Paired mutations in a nanobody designed against HypA

Target, the bacterial hydrogenase maturation factor HypA: MHEMALCESMIEIIEREARDQHFARVRAVWVEIGALSHVEPEAMRFCFSAVAHGGIAADARFEIVSVSGAAWCMSCSKTVPLAQRSAPCPDCGGYQLQVTAGDELRVKELEVD

Starting nanobody (VHH, 124 residues): DVQLVESGGGLVQAGGSLRLSCAASGFTSDDVSLYWGRQAPGKGREWVSGISGDYDLTAYASSVKGRFTISRDNAKNTLYLQMNNLKPEDTALYYCARVTVSRGRFYLRYFDHWGQGTQVTVSS

Co-folded model of the target and the binder:
Amino acid sequence: MHEMALCESMIEIIEREARDQHFARVRAVWVEIGALSHVEPEAMRFCFSAVAHGGIAADARFEIVSVSGAAWCMSCSKTVPLAQRSAPCPDCGGYQLQVTAGDELRVKELEVD
Amino acid sequence: DVQLVESGGGLVQAGGSLRLSCAASGFTSDDVSLYWGRQAPGKGREWVSGISGDYDLTAYASSVKGRFTISRDNAKNTLYLQMNNLKPEDTALYYCARVTVSRGRFYLRYFDHWGQGTQVTVSS
């Protein structure tokens, strides 16, 4: 399960930060999840709960920070909104698009003790 | 010995309902996180719904939210998926899975354990 492997990596990073920064409990985690990231946000929430069990983030709130998709349209020479990677430019209908936002999947912030 | 045995699949018309069951043995279902997944022909595996062991947290994929309900009966050691308003695109092999975590000082690894699955076919 893709989201499970991502949560495994994320929590290992958090636990490494706990050793380096000397905190012992995570109260909340904010995760940026882009609309174009190929990640189901509710699957990430479930996976985080499952993988965090028994660790310092076991009781942490999991907060999703949604990031809208955007792309540079080469034909229009401007940034346009993009709901899906496969979608055409909403202005010209073309597919010469370069994603500029919405592919994020990263820990943005921790609240710790 | 850990086993997960799914049942309750079948052929149903669009708009109909089915209830899937996952009988667990070799572990207590309230100690672990459990989920339903599905695999349709020509598509990859898709996570459908999950329920946490200790937290009463339930979660659903956007494609099924509002139509499917996950639940657990700890006395029977059984996970359920109530599927309502079924659509042809819900046709898939449905399986339940158990998640466990192995943890040490410098080690974190998850493991999935799956059942064999039960077929759901929704005719249009």

The site comprised two target helices and neighbouring loops. Nanobody S33, Y35 and framework W47 gathered around target F46, while CDR3 covered target M4, I11, A50 and V51 and reached the acidic E8 and E15. Numbering is sequential along each chain, and residues belong to the nanobody unless assigned to the target. All structures and outcomes were computed, and none was confirmed by experiment. Each candidate was compared with the working design, meaning the best sequence up to that point.

(1) The mutations were L to D at position 34 (CDR1) and L to W at position 108 (CDR3). L34 had grazed target F46, and L108 had rested on target I11 and V51. Predicted binding was much weaker, and no reliable pose emerged. A charge at the probably inward-facing position 34, or excess bulk at 108, could have been responsible.

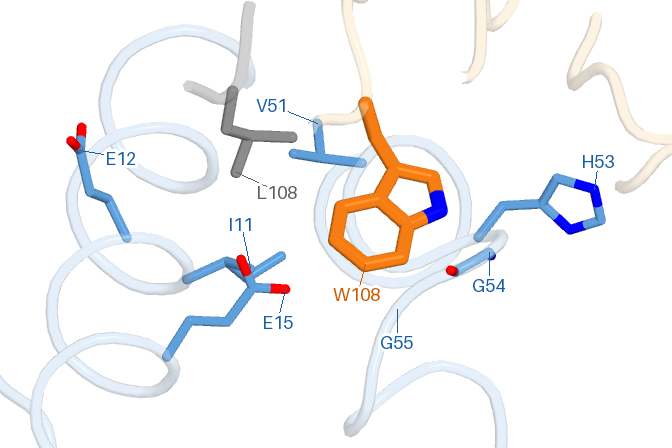
L to W at position 108, overlaid on the earlier pose near target I11 and V51 (old side chain gray, new orange, target blue). Each close-up shows one of several predicted models, with close polar atoms joined by dashes; the text goes by what most predictions agree on, which may be fewer bonds.

(2) This candidate combined I to M at position 51 (CDR2), marginal to target F46, with L to I at position 108, against target I11 and V51. It far outperformed the start in silico and became the working design. M51 remained marginal, I108 lay against target I11, E12 and E15, and L57 gained contact with target R45. The β-branched isoleucine may have fitted that helix better, although its effect was not separated from that of M51.

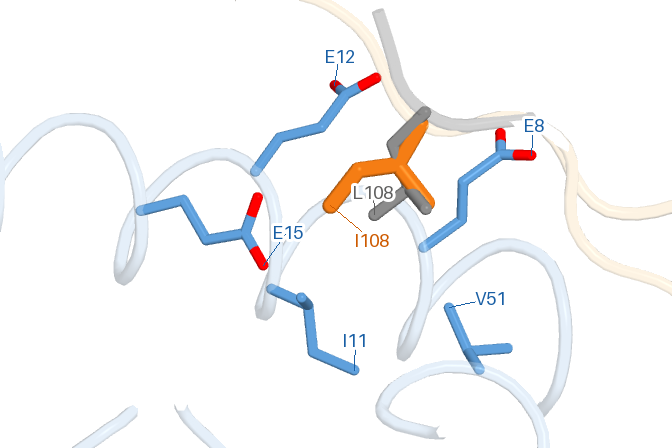
L to I at position 108, with target I11, E12, E15 and V51.

(3) In CDR3, R to Y at position 103 accompanied F to G at position 106. R103 had formed a salt bridge with target E15, hydrogen-bonded to the backbone of target V51 and H53, and touched target G54; F106 had leaned on target R19. Predicted affinity fell sharply, leaving no dependable pose. Tyrosine could not replace the charge, and glycine may have loosened the loop.

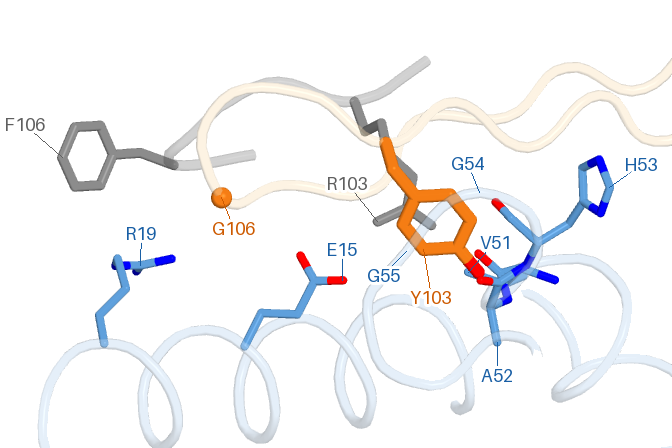
R to Y at position 103 and F to G at position 106, overlaid on the earlier pose near target E15 and R19.

(4) S to T at position 33 (CDR1) was paired with I to P at position 108. S33 had contacted target F46 and A50, and I108 target I11, E12 and E15. The calculation strongly disfavored the pair. T33 kept its partners, but the pose shifted, P108 met target I11 and V51, and V99 left target A50. Proline may have distorted the CDR3 backbone.

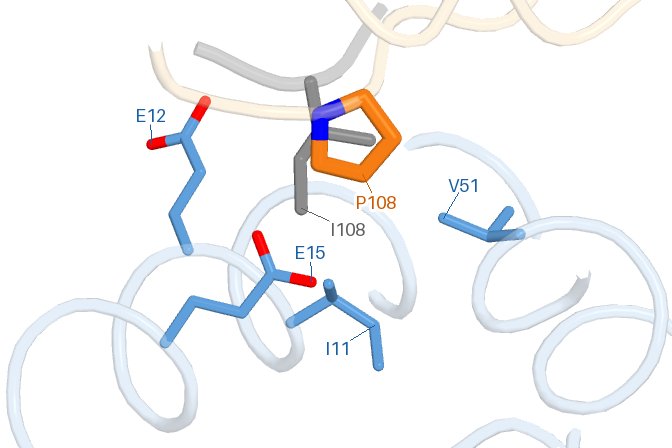
I to P at position 108, with target I11, E15 and V51.

(5) CDR3 received F to Y at position 106 and D to E at position 112. F106 had lain against target R19, whereas D112 had scarcely reached target M1 and M4. The candidate was predicted to bind better and became the working design. Y106 stayed on target R19, and E112 hydrogen-bonded to the backbone of target M1. Glutamate's extra methylene plausibly supplied the reach, though either mutation could have contributed.

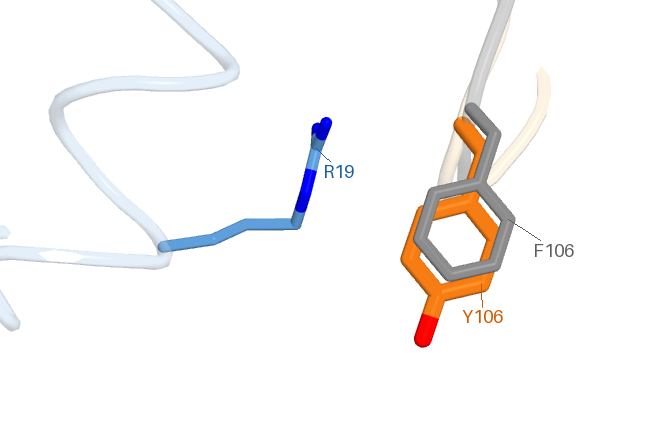
F to Y at position 106, with target R19.

(6) V to Y at position 101 and R to H at position 109 altered CDR3 residues that had, respectively, rested on target V51 and brushed target E8. Predicted binding was far weaker. Y101 lay against target H53 and hydrogen-bonded to its backbone, H109 stayed peripheral, and A61 gained target E40. However, S33 and V99 lost target A50, and R105 lost its backbone hydrogen bond to target R19. The larger ring may have displaced its neighbours.

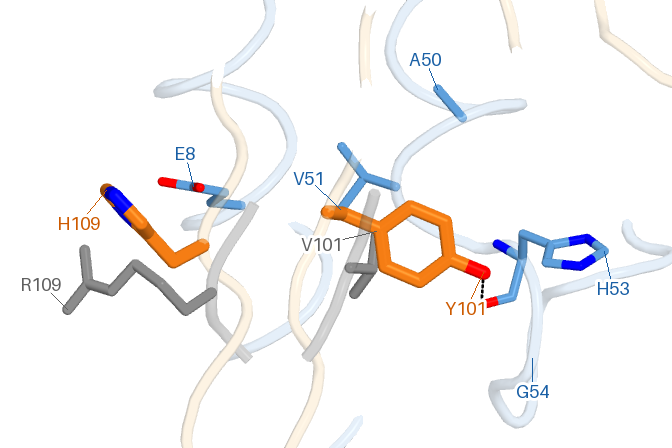
V to Y at position 101 and R to H at position 109, with target E8, V51 and H53.

(7) S to T at position 33, beside target F46 and A50, was combined with R to Y at position 103, which had linked target E15 to the backbone of target V51 and H53. The candidate underperformed greatly in silico and could not be placed with confidence. Loss of the arginine's bonds was a likely cause, but T33 had also appeared in disfavored candidate 4.

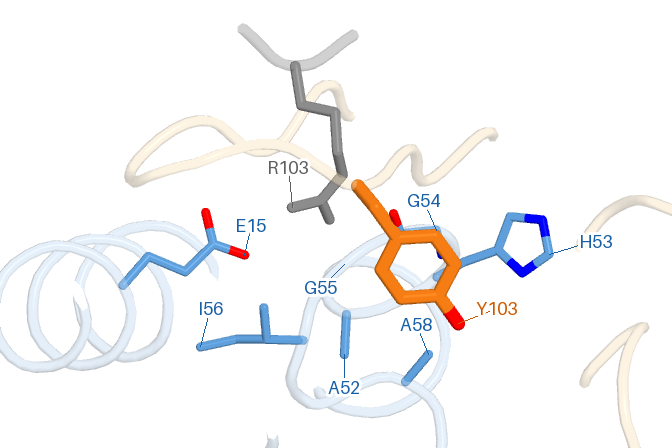
R to Y at position 103, overlaid on the earlier pose near target E15 and H53.

(8) The mutations were V to P at position 101, which had touched target V51, and R to E at position 103, the partner of target E15. Predicted affinity dropped steeply, with no credible pose. Glutamate may have been repelled by target E15, and proline may have bent the loop.

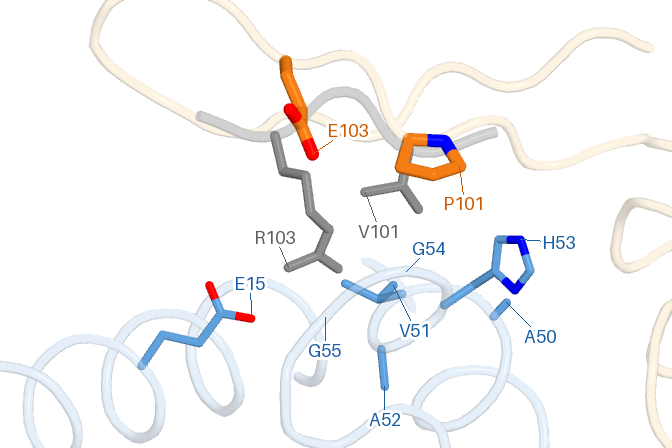
V to P at position 101 and R to E at position 103, overlaid on the earlier pose near target E15 and V51.

(9) L to V at position 34, at the fringe of target F46, accompanied R to K at position 103, which had bonded to target E15, V51 and H53. This candidate was predicted to bind much worse. V34 remained marginal, K103 only skimmed target H53 to G55, and V99 lost target A50. Positive charge alone appeared insufficient, perhaps because lysine lacks the broad guanidinium group that engages several acceptors at once.

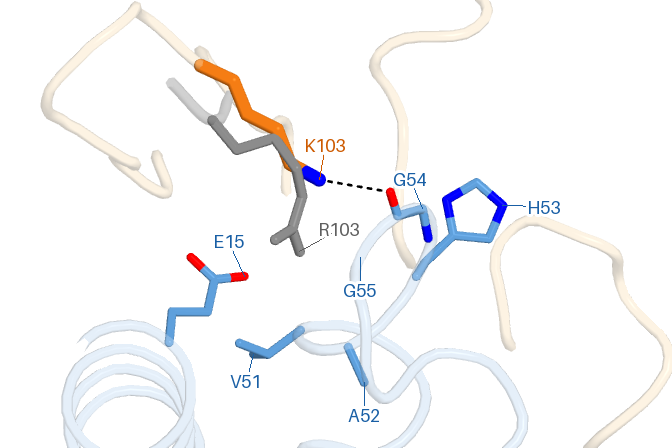
R to K at position 103, with target E15 and V51 to G55.

(10) Y to D at position 35 (CDR1) was made with M to Y at position 51. Y35 had pressed against target M1 and F46, while M51 had hardly met target F46. The pair was heavily disfavored by the calculation and gave no reliable pose. A carboxylate probably suited this nonpolar patch poorly, and Y51 may have crowded the nanobody's interior.

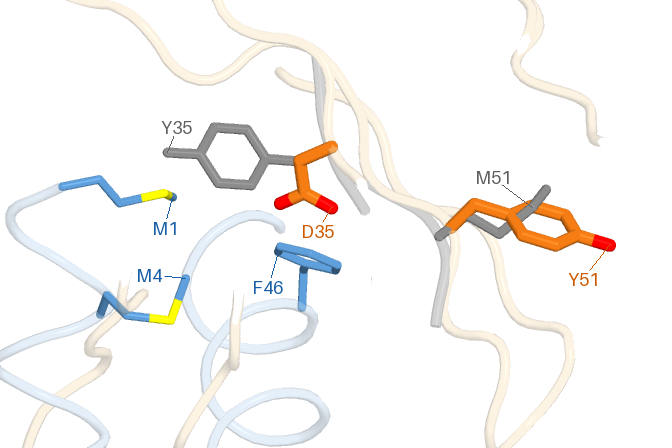
Y to D at position 35 and M to Y at position 51, overlaid on the earlier pose near target M1 and F46.

(11) This candidate carried L to Q at position 57 (CDR2) and R to V at position 103. L57 had lain along target R45, and R103 had bridged target E15 and the loop around target H53. Predicted binding weakened greatly. Q57 merely grazed target S49, and V103 held no steady contact, presumably being too short and unable to form side-chain hydrogen bonds.

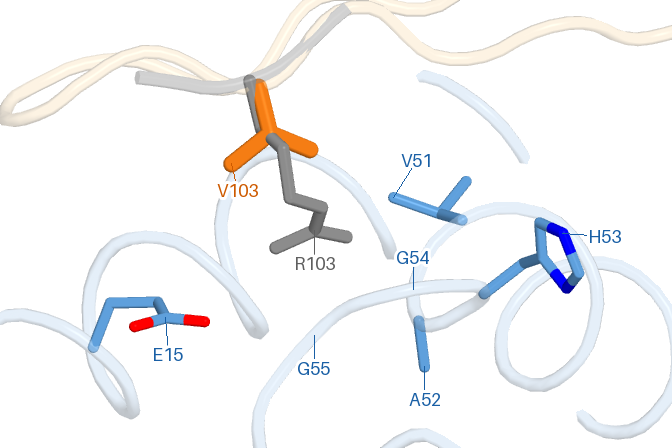
R to V at position 103, with target E15 and V51 to G55.

(12) R to G at position 103 and Y to N at position 106 replaced the partners of target E15 and R19, respectively. In silico, the candidate underperformed by a wide margin. G103 made no lasting contact, and N106 scarcely reached target R19. Removal of the arginine's polar network seemed the larger loss.

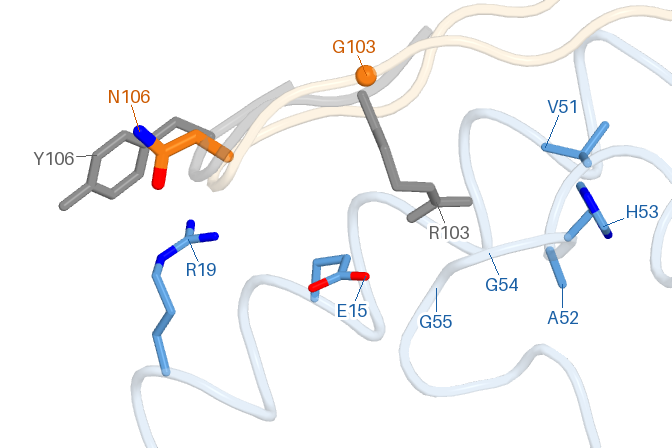
R to G at position 103 and Y to N at position 106, with target E15, R19 and H53.

(13) Y to W at position 35, against target M1 and F46, was joined by I to Y at position 108, against target I11 and E15. Predicted affinity fell markedly, and the pose was unresolved. Both side chains grew, suggesting that at least one site had little spare room.

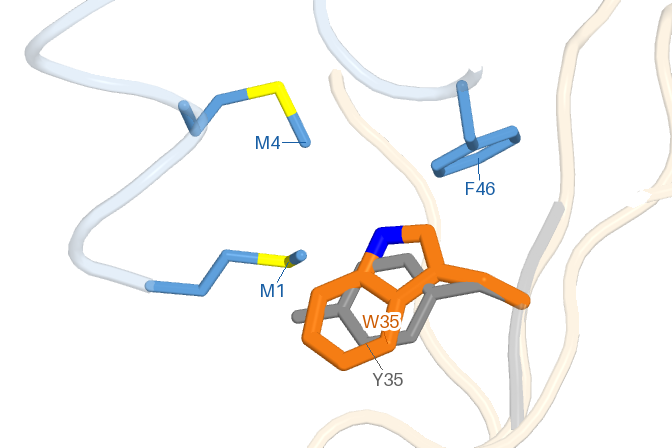
Y to W at position 35, overlaid on the earlier pose near target M1, M4 and F46.

(14) The mutations were G to A at position 50 (CDR2), which had bordered target F46, and I to V at position 108, which had covered target I11 and E15. The calculation strongly disfavored them and yielded no trustworthy pose. No contacts were available to explain so large an effect from adding one methyl group and removing another.

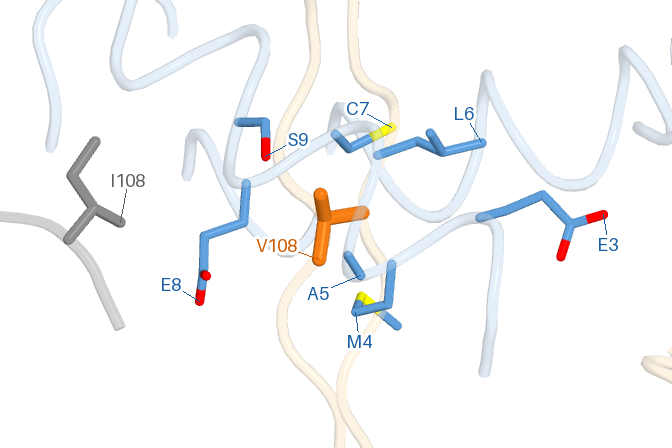
I to V at position 108, overlaid on the earlier pose, with target E3 to S9.

(15) L to I at position 34 was paired with S to Y at position 52 (CDR2). Both original residues had lightly touched target F46, and S52 also target S49. The candidate was predicted to bind far worse, with no settled pose. Tyrosine may have been too large there, although every candidate altered at position 34 had fared poorly.

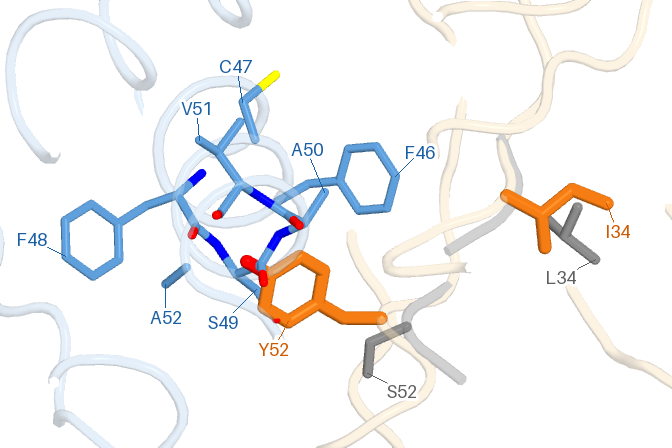
L to I at position 34 and S to Y at position 52, overlaid on the earlier pose near target F46 and S49.

(16) R to K at position 105 accompanied Y to N at position 106. R105 had hydrogen-bonded through its backbone to target R19, on which Y106 had rested. Predicted binding was essentially unchanged, and the working design was retained. K105 kept the backbone bond and N106 hydrogen-bonded to target R19, although V99 lost target A50. A polar contact apparently could replace ring packing, pointing to position 103 as the likelier cause in candidate 12.

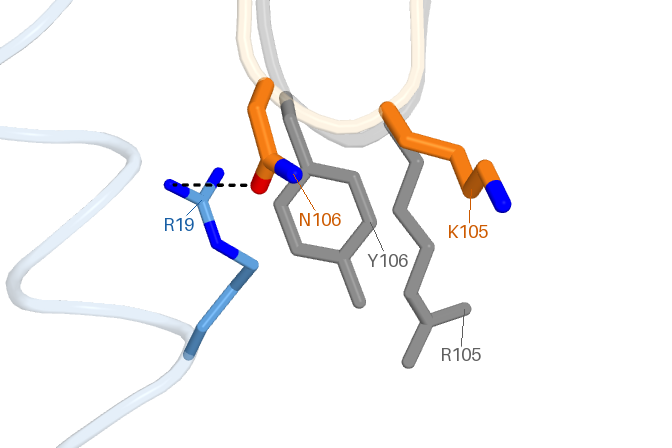
R to K at position 105 and Y to N at position 106, with target R19.

(17) Y to G at position 55 (CDR2) was combined with G to R at position 104 (CDR3). Y55 had contacted and hydrogen-bonded to target H53, whereas G104 had no regular partner. The candidate performed about equally in silico and was not adopted. Neither new residue engaged the target steadily, suggesting that the Y55 contact was dispensable.

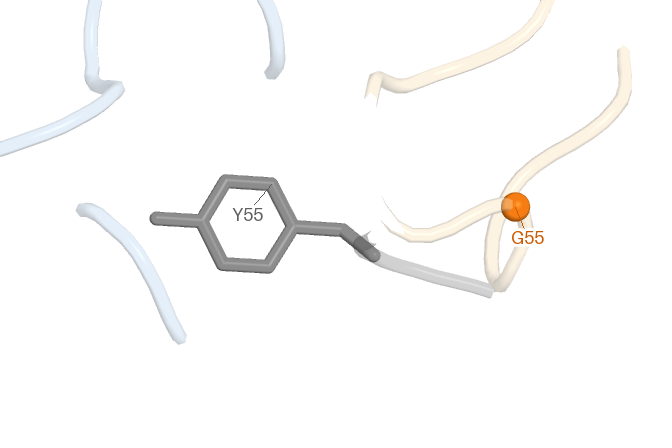
Y to G at position 55, with the old nanobody overlaid on the new pose and no target residue close enough to draw.

(18) CDR3 received R to Y at position 105 and Y to F at position 110. The R105 backbone had bonded to target R19; Y110 had covered target M4, A5 and E8, with its backbone bonded to the last. Predicted affinity fell. These contacts all persisted, and Y105 added packing against target R19, so the contacts did not explain the decline.

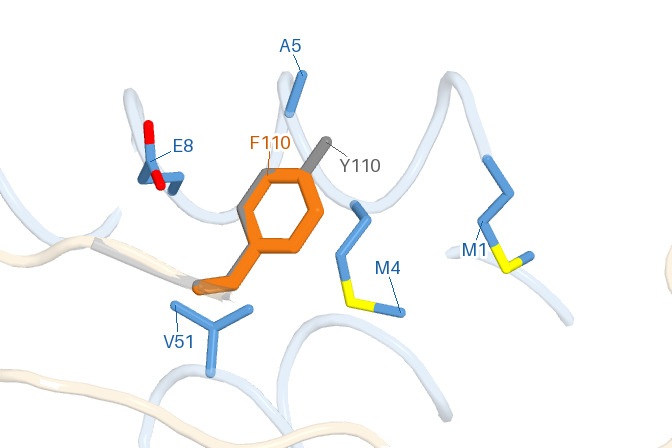
Y to F at position 110, with target M4, A5 and E8.

The best design overall was candidate 5, which carried I to M at position 51, L to I at position 108, F to Y at position 106 and D to E at position 112. It was predicted to bind far better than the start, and its interface was modelled with moderate confidence.

Final sequence: DVQLVESGGGLVQAGGSLRLSCAASGFTSDDVSLYWGRQAPGKGREWVSGMSGDYDLTAYASSVKGRFTISRDNAKNTLYLQMNNLKPEDTALYYCARVTVSRGRYYIRYFEHWGQGTQVTVSS

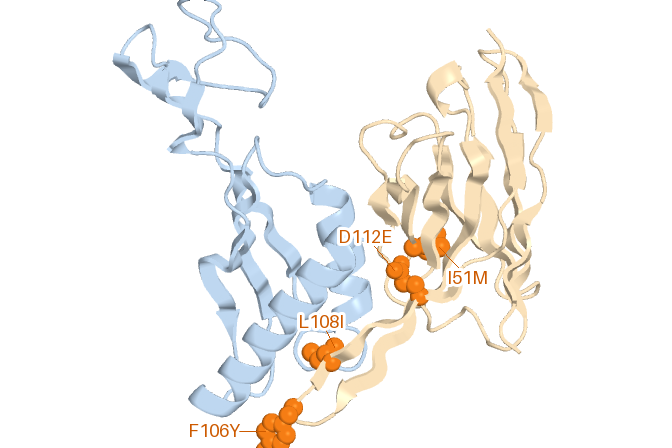
The final complex, with the target pale blue, the nanobody pale orange and side chains differing from the start as orange spheres.

The predictions favored a binder with S33, Y35 and W47 around target F46, compact V99 and V101 on target A50 and V51, and Y110 over target M4, A5 and E8. Arginine at position 103, joining target E15 to the backbone of target V51 and H53, was the most consistent preference: every candidate lacking it was strongly disfavored, even with lysine. Isoleucine at 108 against target I11 and E15 was favored together with M51, as was glutamate at 112, reaching target M1, together with Y106. Positions 55, 104 and 106 appeared more tolerant. With the caveat that all mutations were paired, the calculations argued against proline or large aromatics at 101 and 108, replacement of L34 or Y35, and added bulk at 33, 50 and 52.